# Tuning a minibinder against a DUF1841 family protein

The target was a DUF1841 family protein from *Caldithrix abyssi*.

Target sequence: MEYNPLVAPHPEEWLELDEMERNTLVREYHERAGVKLPDQTMHATFHVIVENQLAEGLPDVVEALERLQNEGLDRHEAIHAIGSVLLEHIWKTVHAPDEFTETESYLKALRKLTKKSWLKKMKK

Starting binder sequence: MSESLRRFLRRFSRNSLFLRAFRRVARRVSGGNPEEFLERFFRKVFGDEDEPRDLAEAIAEFFGLDQ

Nothing was measured at the bench: all structures and outcomes here are computed predictions.

## Helix 4 and the surface around target Trp91

The first variant carried Leu55Pro, in binder helix 4, where leucine lay against target Glu88 and Trp91. Predicted binding improved, and this variant became the parent sequence, the base for further mutations. Proline kept only the contact with Trp91, while binder Phe63 gained a backbone hydrogen bond to target His80. A compact ring may suit the tryptophan's flat face and let the helix settle differently.

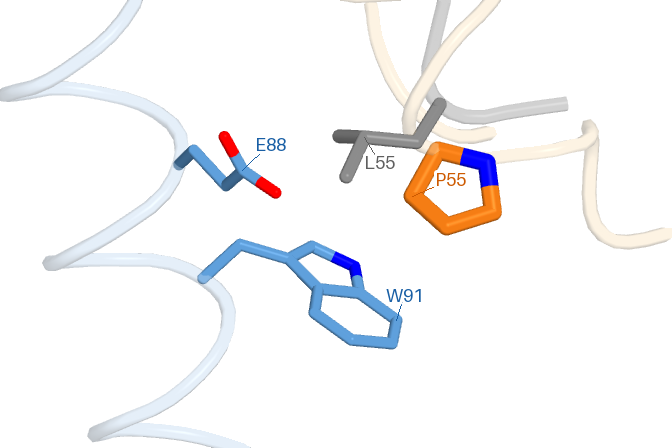
Leu55Pro beside target Glu88 and Trp91, with the old side chain gray, the new one orange and target residues blue. The close-ups each come from a single predicted structure, whose polar contacts are dashed; only those that persist from model to model count as bonds in the text.

Leu19Arg, Phe46Leu and Ala60Phe came together. In helix 2, Leu19 had touched target Glu102; in helix 3, Phe46 had met target Leu87 and Trp91; in helix 4, Ala60 had met target Met122. The variant ranked far worse and was dropped. No reliable bound structure emerged, so contacts could not show whether the added charge, lost ring or extra bulk mattered.

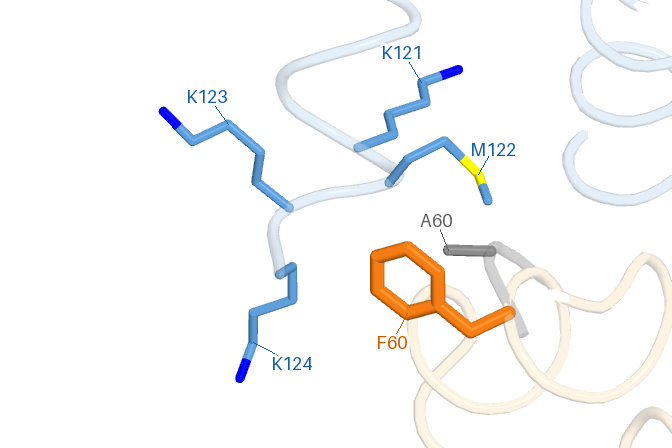
Ala60Phe with target Lys121, Met122, Lys123 and Lys124.

Pro55Trp put a large aromatic side chain where proline rested on target Trp91. It underperformed in silico, and proline stayed. The binder could not be placed with confidence, but crowding is a plausible cause, since compact proline had also outranked leucine.

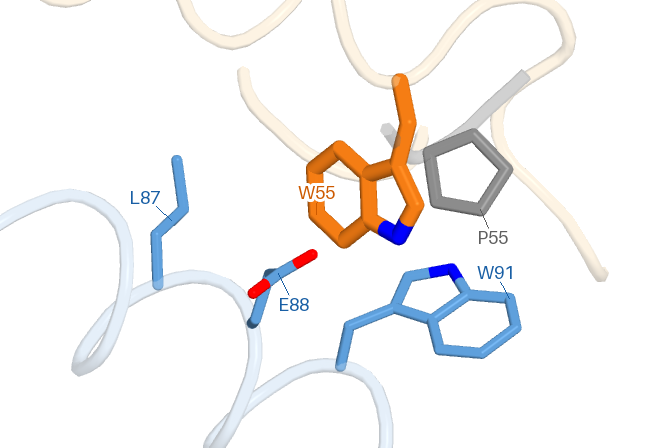
Pro55Trp with target Leu87, Glu88 and Trp91.

Glu57Tyr changed a helix 4 residue that only grazed target Lys124. Predicted binding was essentially unchanged, and the mutation was not kept. Tyrosine did lie against the lysine, but contact with the target's last residue, probably a mobile one, may be worth little.

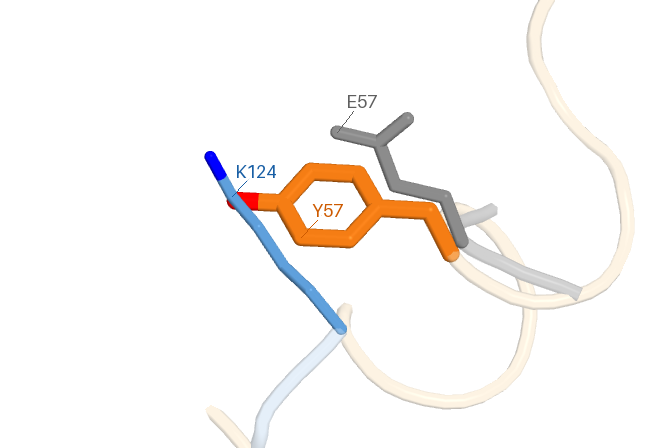
Glu57Tyr beside target Lys124.

Glu57Gln removed the charge from the same glutamate near target Lys124 while preserving its shape. The variant ranked about level with the parent sequence, which was retained. Glutamine also just brushed the lysine, suggesting that charge attraction there had contributed little.

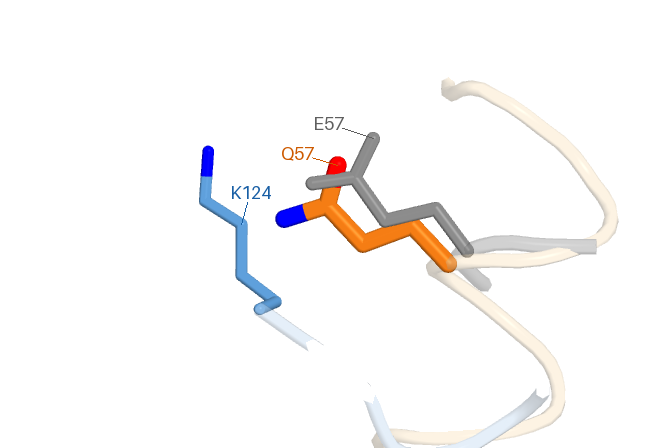
Glu57Gln beside target Lys124.

## Helix 2 and the central hydrophobic surface

Ser4Arg, Phe18Val and Val25Ile were combined. Ser4, in helix 1, had touched target Val94. In helix 2, Phe18 had met target Leu86 and Tyr106, and Val25 had met target Glu19, Thr45 and Val48. This variant outperformed the parent sequence in silico and replaced it.

Binder Arg4 now lay against target His95. Val18 kept its predecessor's partners and added target His89 and Ile90, while Ile25 added target Ile49. Less bulk at one position and slightly more at the other may have seated helix 2 more evenly, although no single mutation could be credited.

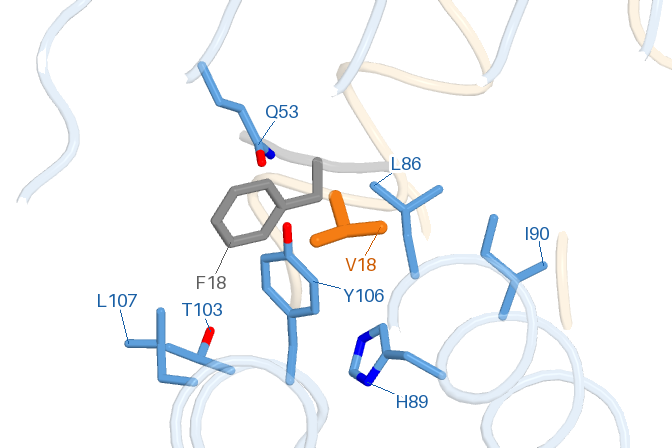
Phe18Val among target residues including Leu86, His89, Ile90 and Tyr106.

The next variant carried Leu19Glu, Phe37Leu and Phe62Lys. Leu19 had by now come to rest on target Ile90 and Thr93. Phe37, in helix 3, touched target Thr41 and Met42, and Phe62, in helix 4, covered target Met42, His43, Phe46 and Leu87. Predicted binding was reduced, and the set was discarded.

Glu19 of the binder kept only target Thr93, Leu37 kept only target Met42, and Lys62 merely skimmed target Pro38. Placing charges against nonpolar surface probably hurt, because they shed water without finding a compensating partner, but the three effects were not separated.

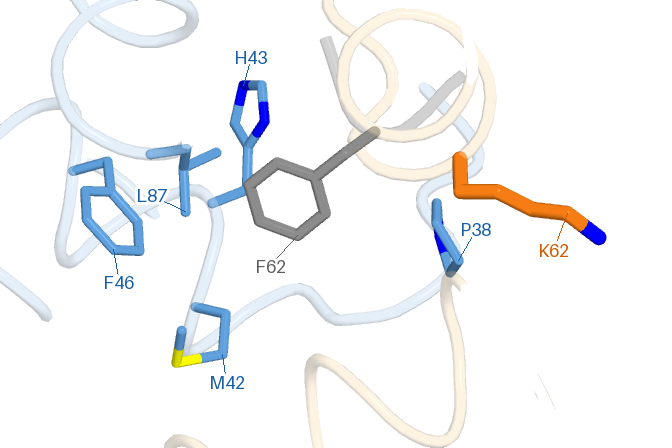
Phe62Lys with target Pro38, Met42, His43, Phe46 and Leu87.

Leu17Ile and Ile25Asp both altered helix 2, where Leu17 touched target Leu58 and Ile25 sat among target Glu19, Thr45, Val48 and Ile49. The pair ranked worse and was not kept. Ile17 found no lasting partner, and Asp25 held only target Thr45. A short acid seems poorly suited to a largely nonpolar site beside a glutamate, though the loss at position 17 may have contributed.

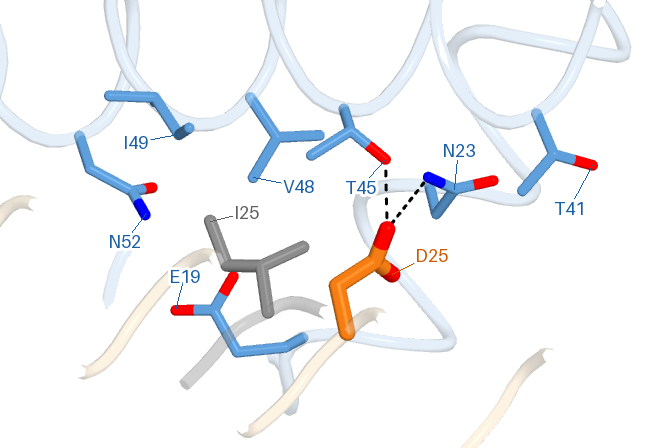
Ile25Asp among target residues including Glu19, Thr45, Val48 and Ile49.

## The patches around target Leu87 and Thr45

Arg11Phe, Ile59Val and Phe62Val were made together. Arg11, in helix 1, had no regular partner. In helix 4, Ile59 touched target Ser84, Leu87 and Glu88, and Phe62 spanned target Met42, His43, Phe46 and Leu87. The ranking hardly moved, so the parent sequence stayed.

Phe11 reached target Thr93 and Phe100. Both valines covered less of the target but retained its Leu87, and Val62 made a backbone hydrogen bond to target His43. Gains may have offset losses, or smaller nonpolar residues may simply suffice in this part of helix 4.

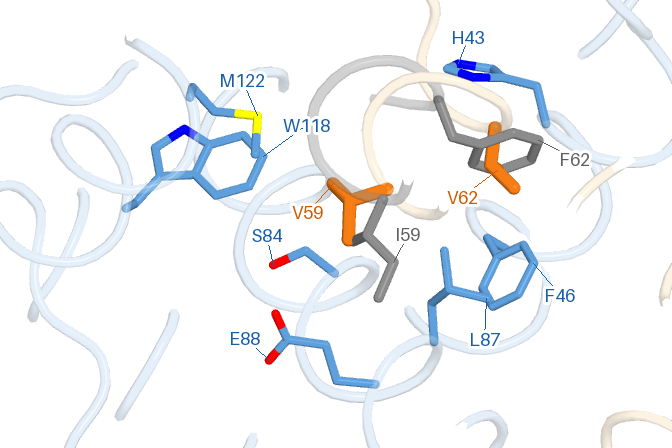
Phe62Val and Ile59Val near target His43, Phe46, Ser84, Leu87 and Glu88.

Phe46Tyr added a hydroxyl to the binder ring lying against target Leu87 and Trp91. Predicted binding was reduced, and phenylalanine was retained. Tyrosine kept Trp91 but lost Leu87, and the salt bridge from binder Lys44 to target Asp39 disappeared. The hydroxyl may have been hard to accommodate on this nonpolar patch, nudging helix 3 aside.

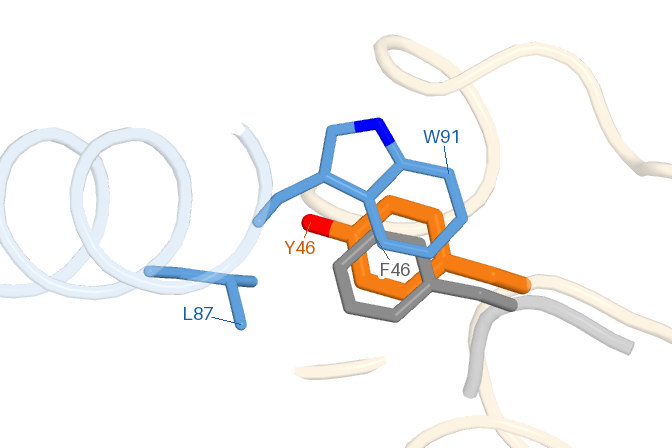
Binder Phe46Tyr with target Leu87 and Trp91.

Ile25Lys placed a positive charge where isoleucine met target Glu19, Thr45, Val48 and Ile49. The variant underperformed in silico and was set aside. Lysine touched target Asn23 and Thr45, forming no salt bridge with the nearby glutamate. Taken with the aspartate variant, this suggested that nonpolar packing mattered more here than charge of either sign.

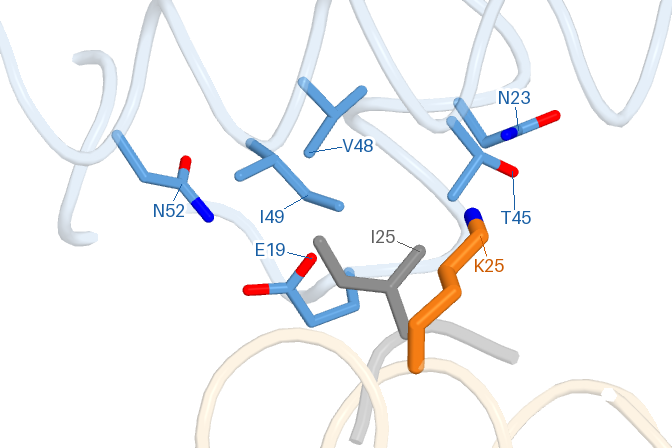
Ile25Lys near target Glu19, Asn23, Thr45, Val48 and Ile49.

Phe63Met replaced a helix 4 ring that contacted target Phe46, His80, Gly83, Ser84 and Leu87. It ranked about the same and was not adopted. Methionine preserved all of these contacts except Leu87, along with the backbone hydrogen bond to His80. A flexible nonpolar chain could apparently stand in for the ring.

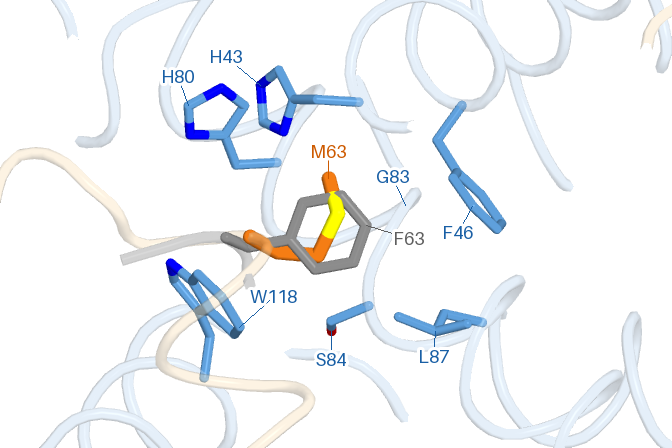
Phe63Met near target Phe46, His80, Gly83, Ser84 and Leu87.

## The central surface and its rims

Arg11Ala, Leu17Phe and Phe22Leu formed the next variant. Arg11 still lacked a stable contact, Leu17 touched target Leu58, and Phe22, in helix 2, lay on target Thr45, Phe46, Ile49 and Ile90. The combination ranked better and became the parent sequence.

Ala11 only brushed target Thr93, Phe17 added target Thr103, and Leu22 kept target Ile49 and Ile90. Nearby, binder Arg7 met target Val94, while binder Arg10 touched target Pro97 and binder Arg14 hydrogen-bonded to that proline's backbone. Redistributing bulk may have brought helix 1 closer, but the gain belonged to the set as a whole.

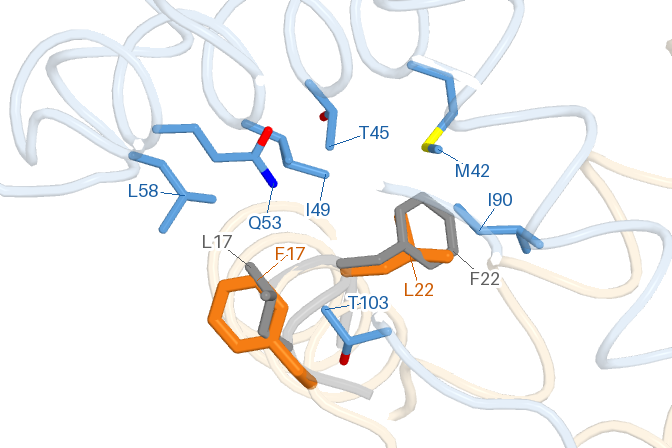
Phe22Leu and Leu17Phe near target Thr45, Ile49, Leu58, Ile90 and Thr103.

Phe63Thr put a small polar residue in place of the ring, which now touched target Phe46, His80, Gly83, Ser84, Leu87 and Trp118. Predicted binding stayed much the same, and phenylalanine remained. Threonine still met target Phe46 and Ser84 and kept the backbone hydrogen bond to His80. That bond had also survived with methionine, so backbone placement may matter more here than side-chain size.

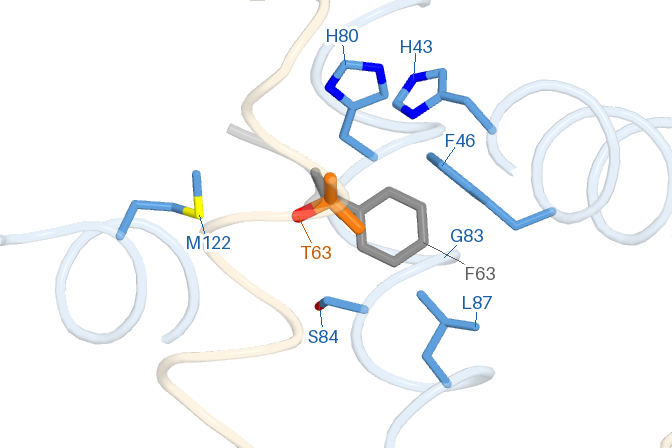
Phe63Thr near target Phe46, His80, Gly83 and Ser84.

Ile25Arg exchanged the isoleucine among target Glu19, Thr45, Val48 and Ile49 for a long, charged side chain. This variant ranked far worse and was dropped. Arginine lost all those partners and lay against target Met20 and Asn23 instead, while binder Arg10 and Arg14 let go of target Pro97. A poor fit at this one site probably disturbed the binder's wider seating.

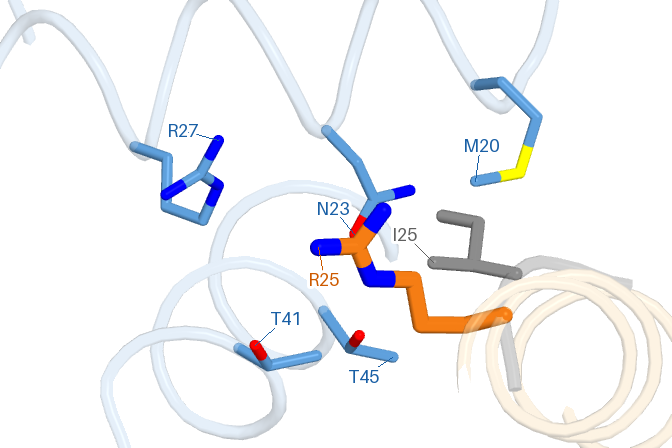
Ile25Arg, with the old binder laid onto the new pose, near target Met20, Asn23, Arg27, Thr41 and Thr45.

Lys44Tyr changed the helix 3 residue that formed a salt bridge with target Asp39. The variant underperformed in silico, leaving lysine in place. Tyrosine spread across target Pro38, Asp39, Met42 and His43, but the charge pair was gone and binder Leu22 lost target Ile90. The broader contact apparently did not repay those losses.

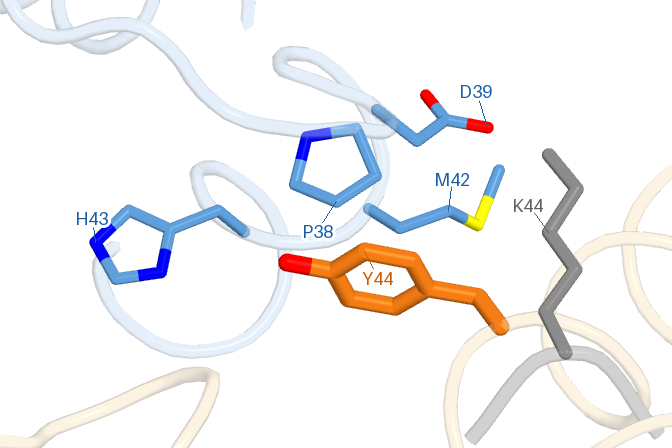
Lys44Tyr with target Pro38, Asp39, Met42 and His43.

Arg7Met and Leu19Ala were paired. Arg7, in helix 1, had touched target Val94, and Leu19 had rested on target Ile90 and Thr93. Predicted binding improved, and both mutations entered the parent sequence.

Met7 spanned target Val94 and Pro97, whereas Ala19 made no consistent contact. The binder shifted, its Arg4 gaining a hydrogen bond to target His95 and its Phe17 reaching target Gln53. Methionine plausibly suited the nonpolar rim, and alanine may have made room for the shift, but neither was tried alone.

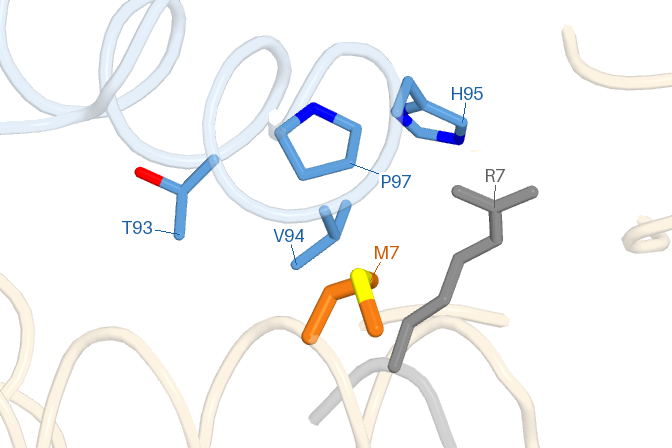
Arg7Met with target Thr93, Val94, His95 and Pro97.

Ile25Arg was then combined with Ala56Phe and Ala60Met. Ile25 still sat among target Glu19, Thr45, Val48 and Ile49, while the helix 4 alanines grazed target Lys121 and Met122, respectively. Predicted binding was sharply reduced, and the set was discarded. There was no dependable complex to inspect. Arginine had been very costly alone and could account for the result, leaving the other mutations' effects unknown.

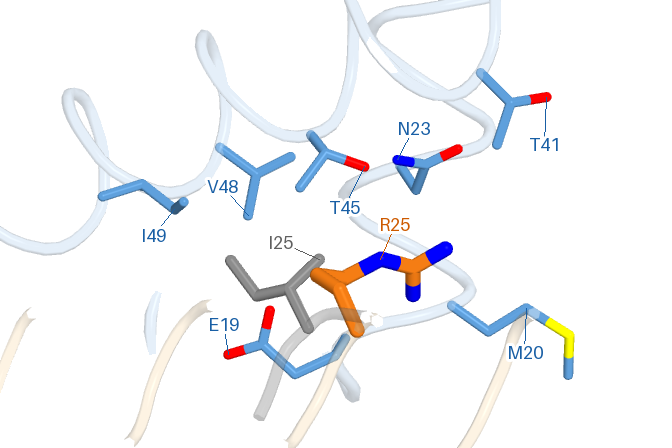
Ile25Arg near target Glu19, Thr45, Val48 and Ile49.

## The whole interface

The best design was the variant that introduced Arg7Met and Leu19Ala. It also carried Ser4Arg, Arg11Ala, Leu17Phe, Phe18Val, Phe22Leu, Val25Ile and Leu55Pro. It ranked far better than the starting binder, and its interface was predicted with confidence.

Final binder sequence: MSERLRMFLRAFSRNSFVARALRRIARRVSGGNPEEFLERFFRKVFGDEDEPRDPAEAIAEFFGLDQ

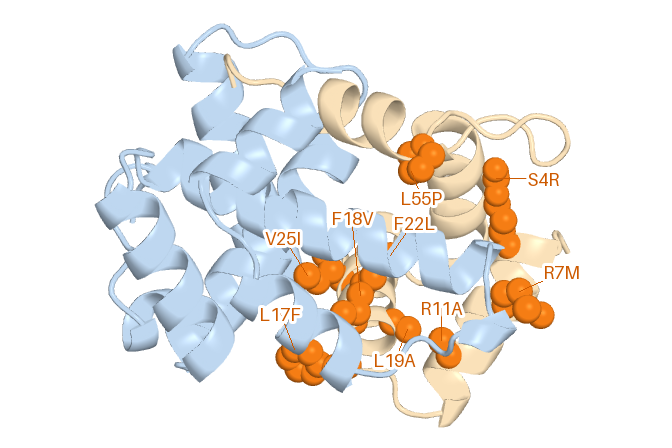
The final complex, with the target pale blue, the binder pale orange and side chains that differ from the start as orange spheres.

The predictions favored moderately sized nonpolar residues along binder helix 2: Val18 against target Leu86 and Ile90, Leu22 between target Ile49 and Ile90, and Ile25 against target Thr45, Val48 and Ile49. Binder Arg4, Met7 and Phe17 extended the interface at its rims. All of these arrived in combinations, so their individual worth remained uncertain.

Single mutations gave firmer evidence elsewhere. The predictions favored phenylalanine at binder position 46 and compact proline at 55, both against target Trp91, and lysine at 44 opposite target Asp39. Binder Phe37, Phe41, Ile59 and Phe62 supplied nonpolar cover around target Met42 and Leu87, while binder positions 57 and 63 tolerated the substitutions tried.

Above all, the predictions argued against charge at binder position 25. They also disfavored tyrosine at 44 or 46, tryptophan at 55 and, less certainly, charge at 19 or 62. Extra contact alone was a poor guide: the favored side chains matched both the space and the polarity of the surface they faced.